Binding ADP-ribosylation/crystallin J1 with a nanobody

A tryptophan on a strand of Caulobacter ADP-ribosylation/crystallin J1 offers a binder a broad aromatic surface, with prolines, a valine and charged residues nearby. We follow a nanobody through successive replacements at this site. All structures and binding changes here are computational predictions, not observations.

The target sequence: MTSVTLYQPVGLEELQAIKASDWRAFPPHDIEQPVFRPVTSEAFAAQLARDWNAAHTTYRRGYVVQFAVSKTFLDAYENKVSGTPGHEEYWIPSEDLSLLNAAIQGQIAVAGTFAGHDAEYRKLNETHA

The starting nanobody: QVQLVESGGGLVQAGGSLRLSCAASGFTDRVWRMEWYRQAPGKEREGVAYIYRYGHGTRYADSVKGRFTISRDNAKNTVYLQMNSLKPEDTAVYYCNVQVLDFAGKSHGYWGQGTQVTVSA

Computed backbone of the complex, before any changes:
């Protein structure tokens, strides 16, 4: 069975919803965010979260989560949108989020977190059952 | 500037076929979905079909499934609607719409001027 590891920056509310699903599902997307855009590297996910915080006046505590998804599912979404080498992302319409959730293999895990106003990304040494 | 130009409409007898085209110019690679809508006289505008710019996803209204096929040519920034087995109730102005994702992740729609399709009994 072939899988692809993807990363997503999330806030506390989204993380709480993921936890409530027993770490198996992303919650329904905001209606004003019609495309779910997970990325192929943890470093890029952390950069996206940092850039968002820098653009806002109120720092929000953030997380990067990782998840494995079947390659068969991802093959239906051929578009890897990239502005720079190593910054690949998939564009999955939010209406297909239930299909994405069904294609997740195992559990969504926290890869790292941000804390404080001058926070650096802290990669977690995660081993989850 | 963003422009959409529909073409391919016309008069056709029931059971016939037409192929609509919508050529987009001025758009960037952030178009994520391309759509066809139609509006018959005295009715609200309704969605007919859409296709993801990237990937294989297509969706159709129940009234056109099996008769209409949406497709795209990304190199020409063009979306097509192949309409087969046309019925008088398919008579409408057909509109192209494209959805463009901004950097904040919100989508904005852009409309063409429409092309008339008339299906005679």
């Amino acid at each position: 069975m072939t899988s692809v590891t993807l990363y997503q920056p999330v806030g506390l509310e989204e993380l709480q919803a993921i936890k409530a699903s027993d770490w198996r599902a992303f919650p329904p997307h905001d209606i004003e965010q019609p495309v779910f855009r997970p990325v192929t590297s943890e470093a890029f996910a952390a950069q996206l979260a940092r850039d968002w915080n820098a653009a806002h006046t109120t720092y929000r505590r953030g997380y990067v989560v990782q998840f494995a998804v079947s390659k068969t599912f991802l093959d239906a979404y051929e578009n890897k949108v990239s502005g720079t080498p190593g910054h690949e992302e998939y564009w999955i319409p939010s209406e297909d989020l239930s299909l994405l959730n069904a294609a997740i293999q195992g559990q969504i895990a926290v890869a790292g977190t941000f804390a404080g106003h001058d926070a650096e990304y802290r990669k977690l040494n995660e081993t989850h059952a | 500037q963003v422009q959409l130009v529909e073409s391919g409409g016309g008069l056709v007898q029931a059971g016939g076929s037409l192929r609509l085209s919508c050529a987009a110019s001025g758009f960037t690679d952030r178009v994520w979905r391309m759509e066809w809508y139609r509006q018959a006289p005295g009715k609200e505008r309704e969605g007919v079909a859409y296709i993801y710019r990237y990937g294989h996803g297509t969706r159709y209204a129940d009234s056109v499934k099996g008769r209409f096929t949406i497709s795209r040519d990304n190199a020409k920034n063009t979306v097509y609607l192949q309409m087969n087995s046309l019925k008088p109730e398919d008579t409408a102005v057909y509109y192209c719409n494209v959805q463009v994702l901004d950097f904040a992740g919100k989508s904005h729609g852009y409309w063409g001027q429409g092309t008339q399709v008339t299906v005679s009994a």

Numbering runs sequentially along each chain, without an antibody scheme. Replacements are always in the binder, and each step is compared with the reference, the best design so far.

Initially, the binder's W32 and L101 both rest on target P34, V35 and W91. Its CDR2 loop reaches target A76, P93 and E95, while CDR3 runs along target E32 to P34.

With R30F, the binder is expected to bind far less tightly. In CDR1, R30 lies against target W91, close to the like charge of target R37. Phenylalanine removes that repulsion, yet no reliable bound arrangement emerges. Perhaps the long, flexible arginine fits against the tryptophan in a way a rigid ring cannot.

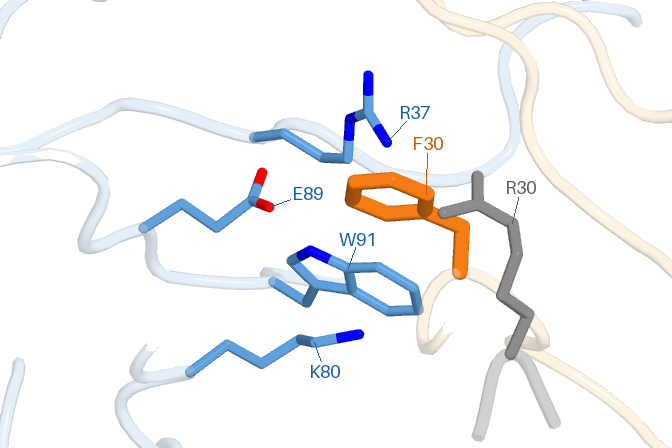
R30F near target R37, K80 and W91, with the old side chain gray, the new one orange and target residues blue. Each close-up shows one of several predicted models, with close polar atoms joined by dashes; the description keeps to bonds found in a majority of the models.

When you put L101P into the binder, predicted affinity falls sharply. The CDR3 leucine covers target P34, V35 and W91, whereas the proline variant cannot be placed with confidence. Proline has less reach and constrains the backbone, and either could spoil this hydrophobic fit.

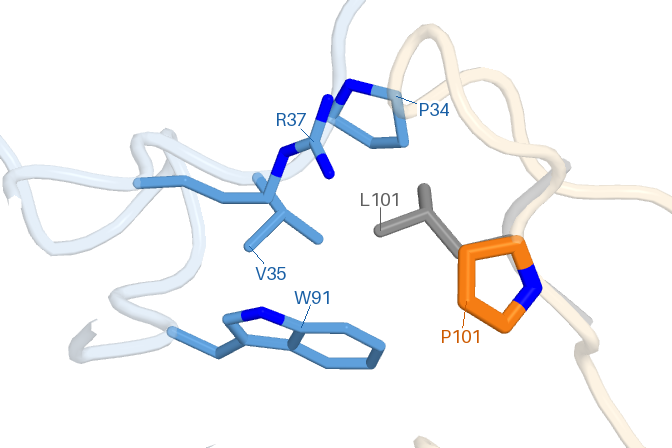
L101P laid onto the earlier design's pose, with target P34, V35, R37 and W91.

The K106R variant looks, in the model, like neither a better nor a worse binder than the reference. The CDR3 lysine forms a salt bridge with target E32, while arginine only brushes E32 and Q33. That bridge probably contributes little, and lysine stays.

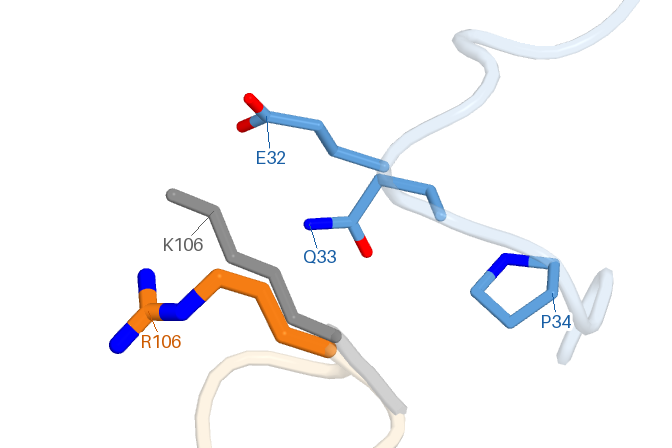
K106R beside target E32, Q33 and P34.

With the reference as the baseline, T28I/Y52H raises predicted affinity. Position 28 in CDR1 has no lasting contact before or after. In CDR2, histidine keeps the tyrosine's packing on target P93 and hydrogen bond to E95, and also packs against E95. Elsewhere, binder Y50 and Y54 settle against target E95 and E78, and binder D29 gains a backbone hydrogen bond with target K80. The smaller ring may let CDR2 sit closer, but neither replacement can take the credit alone. Both enter the reference.

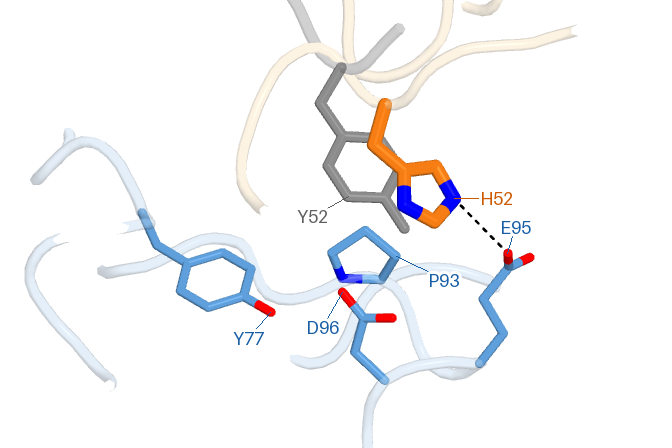
Y52H among target Y77, P93, E95 and D96.

Note: F103L is expected to leave the complex essentially unchanged. This CDR3 phenylalanine only grazes target R37, and leucine makes no consistent contact, so there seems little to lose. The reference keeps F103.

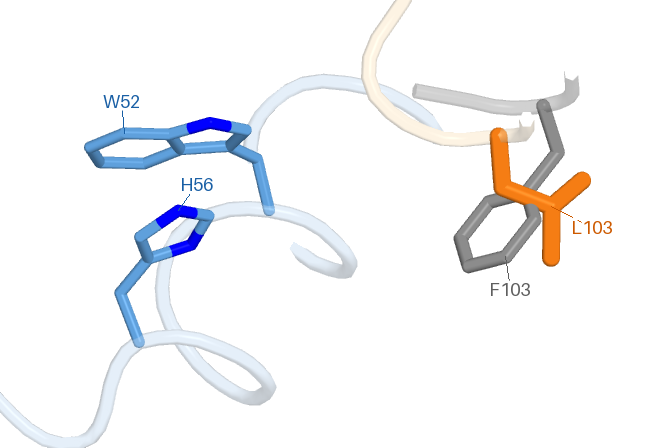
F103L with target W52 and H56.

The L101Y variant is predicted to leave the binder far less able to bind. In the current reference, leucine touches target R37 as well as P34, V35 and W91. Tyrosine yields no dependable complex, plausibly because its long, flat side chain cannot fit where the branched leucine does.

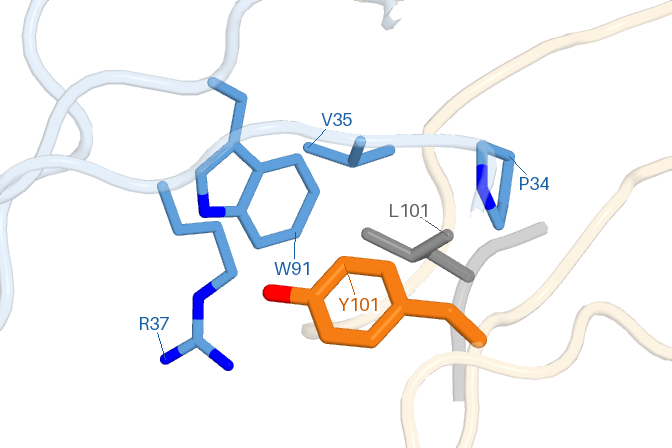
L101Y with target P34, V35, R37 and W91.

With Y50R/L101F, the binder is expected to bind much more weakly. In CDR2, Y50 packs against target E95 and hydrogen bonds to it. Arginine could in principle pair with that acid, but the variant finds no convincing position on the target. The ring at 101 is suspect after the tyrosine result, although the two effects cannot be separated.

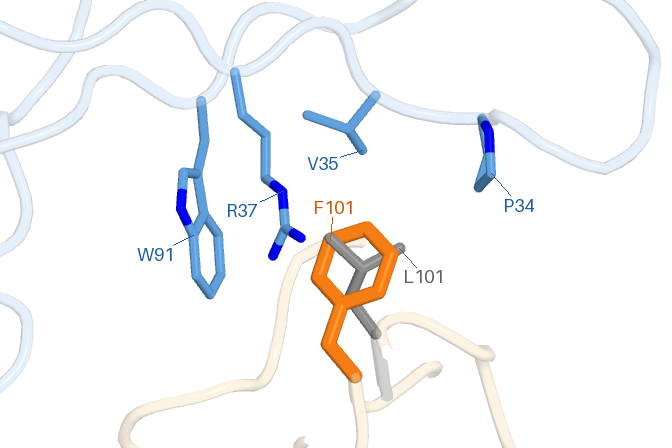
L101F with target P34, V35, R37 and W91.

When you put L101W/K106H into the binder, computed affinity drops steeply. Again the bound arrangement is uncertain. K106 only skims target E32 and Q33 in this reference, so the likelier cause is a bulky tryptophan replacing the well-packed leucine.

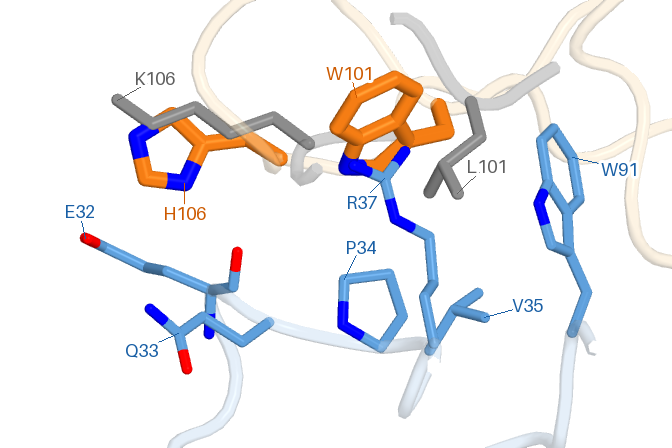
L101W/K106H along target E32 to V35, R37 and W91.

The F103M variant looks about equal to the reference in predicted binding. Methionine, like phenylalanine, makes only glancing contact with target R37. The position seems indifferent among the hydrophobic side chains tried, and F103 remains.

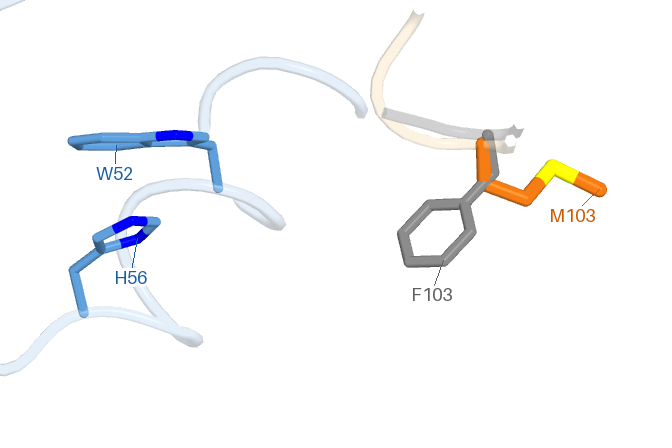
F103M with target W52 and H56.

Against the reference, G105D raises predicted affinity. The CDR3 glycine sits loosely near target E32, Q33, P34 and R37, whereas aspartate forms a salt bridge with R37. A complementary charge is the natural explanation, though distant contacts shift too. Binder Y54 and H56 make backbone-to-backbone hydrogen bonds with target E78 and A76, and framework R72 pairs with E78. Binder Y50 and H52 stop packing on target E95, and D29 loses its backbone bond with target K80. D105 joins the reference.

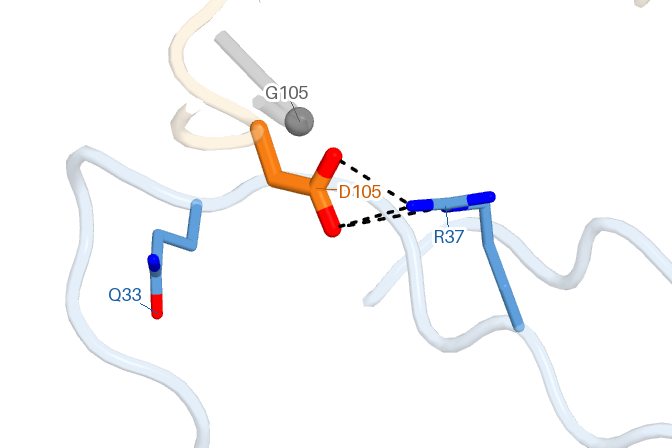
G105D beside target Q33 and R37.

Note: Y54W/A104P is expected to weaken the complex greatly. In CDR2, Y54 lies against target K80 and W91 and pairs its backbone with that of E78. In CDR3, A104 makes a backbone hydrogen bond with target Q33. The variant has no trustworthy pose. Tryptophan may crowd its neighbours, and proline lacks a backbone NH to donate, but this step cannot apportion the blame.

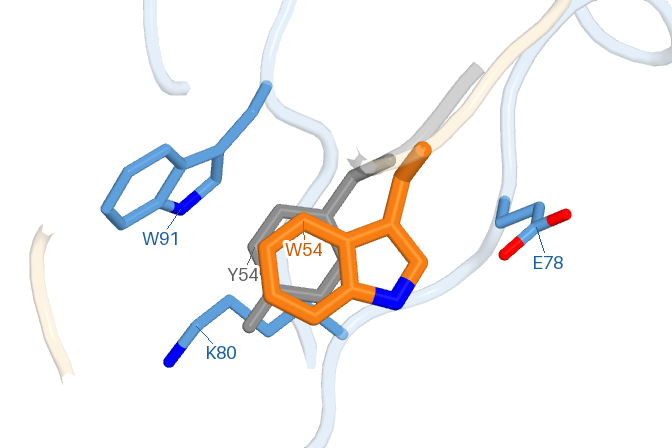
Y54W laid onto the earlier design's pose, with target E78, K80 and W91.

The D105S/S107N variant is predicted to be much less able to bind. Asparagine at 107 in CDR3 rests on target P34 just as serine does, but serine at 105 cannot keep the salt bridge to target R37. Binder D29 also trades its salt bridge with target K80 for a backbone hydrogen bond, and Y54 loses its packing on target W91 and its backbone pairing with E78. The missing charge is a plausible cause, though it is not isolated.

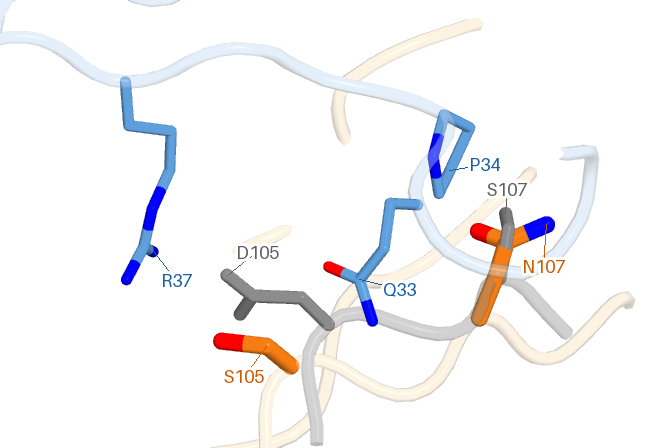
D105S/S107N with target Q33, P34 and R37.

With D29Q/D105T, the binder is expected to bind far less tightly. In CDR1, D29 pairs with target K80, while glutamine merely grazes W91. Threonine at 105 leans on target Q33 instead of pairing with R37. New backbone hydrogen bonds appear, but those from binder Y54 and H56 to target E78 and A76 go, as does the bridge from R72 to E78. Neutral polar groups seem poor substitutes for acids that face positive charges.

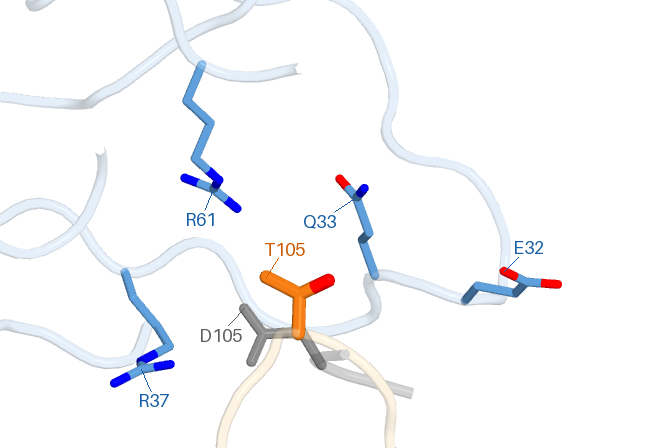
D105T with target E32, Q33, R37 and R61.

When you put G55K into the binder, predicted affinity rises. The CDR2 glycine makes little contact with target A76, Y77 and E78. Lysine lays its hydrocarbon stem on target Y77 and P93 and forms a salt bridge with D96, so both parts of the side chain find suitable partners. Binder H56 adds packing and a hydrogen bond with target E78, and D105 also reaches target R61. These gains apparently outweigh the loss of hydrogen bonds from binder Y50 and H52 to target E95. K55 is carried forward.

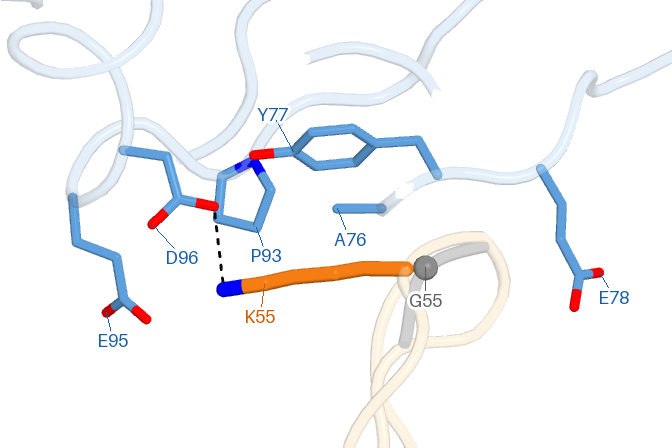
G55K among target A76, Y77, E78, P93, E95 and D96.

The R53L variant looks, by prediction, like a worse binder than the reference. Both side chains at this CDR2 position scarcely reach target E78, so the contacts do not explain the loss.

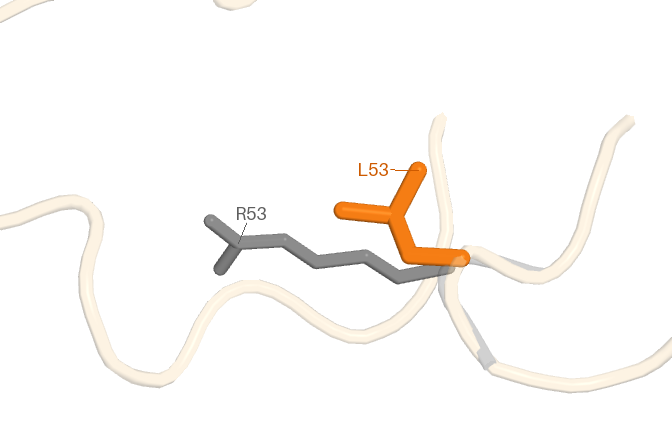
R53L, with no target residue close enough to be drawn.

Relative to the reference, A104P lowers predicted affinity. Alanine's backbone hydrogen bond with target Q33 disappears, and proline only brushes target R37 and W52. The neighbouring D105 also loses its bridge to target R61. Proline probably both removes a hydrogen bond donor and reshapes the loop.

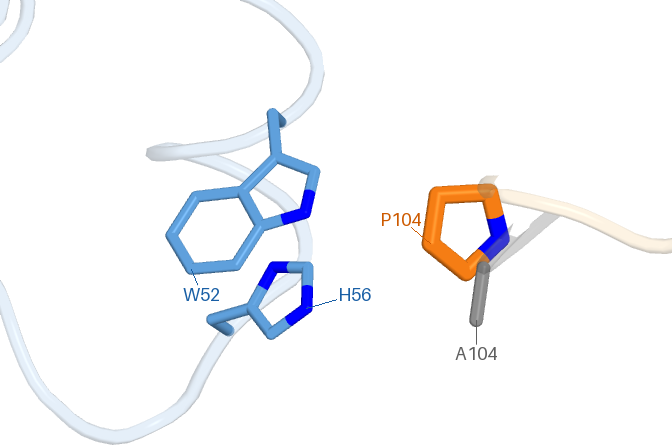
A104P with target W52 and H56.

Note: R30K/Y54I is expected to weaken the complex severely. Lysine, like arginine, lies on target W91 near R37. Isoleucine keeps the backbone pairing with target E78 and contact with W91, but packs on V35 and P93 rather than K80. Binder D29 loses its salt bridge to target K80 and H56 loses its hold on target A76, although K55 gains a bridge to target E95. Tyrosine may help position these loops, but the lysine replacement could also contribute.

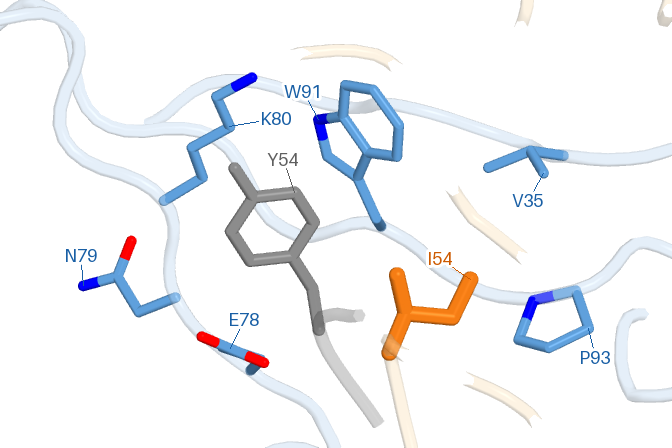
Y54I with target V35, E78, N79, K80, W91 and P93.

The best design overall carries T28I/Y52H/G55K/G105D. It is predicted to bind far better than the starting nanobody, with a confidently modelled interface.

Its sequence: QVQLVESGGGLVQAGGSLRLSCAASGFIDRVWRMEWYRQAPGKEREGVAYIHRYKHGTRYADSVKGRFTISRDNAKNTVYLQMNSLKPEDTAVYYCNVQVLDFADKSHGYWGQGTQVTVSA

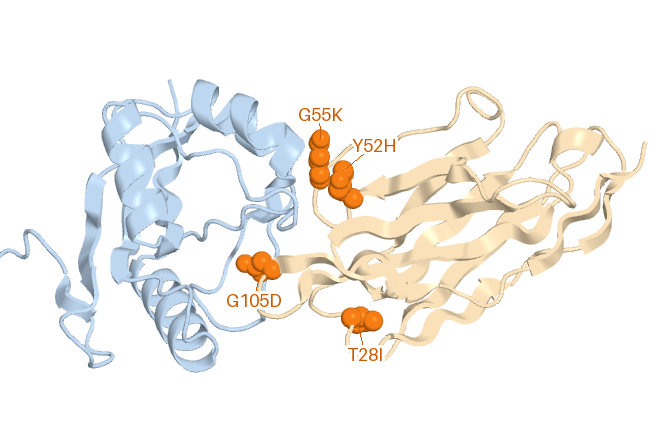
The whole final complex, with the target pale blue, the binder pale orange and side chains that differ from the start as orange spheres.

The predictions favor a close-fitting cover over target P34, V35 and W91, supplied by binder W32 and L101, with R30 and Y54 also against W91. Leucine is the best side chain tried at 101, and every variant with proline or an aromatic ring there fares far worse. Around this centre they favor complementary charges: aspartate at binder 105 for target R37 and R61, aspartate at 29 for target K80, lysine at 55 reaching over target Y77 and P93 to D96, and arginine at 72 for target E78.

They also favor keeping histidine at 52, which arrived together with I28, against target P93, and preserving the backbone hydrogen bonds from binder Y54, H56 and A104 to target E78, A76 and Q33. The changes to avoid are proline at 104, neutralizing the two aspartates, and the replacements tried at R30, R53 and Y54, though several of these are seen only in pairs. Position 103 tolerates leucine or methionine, and 106 tolerates arginine, with no predicted gain.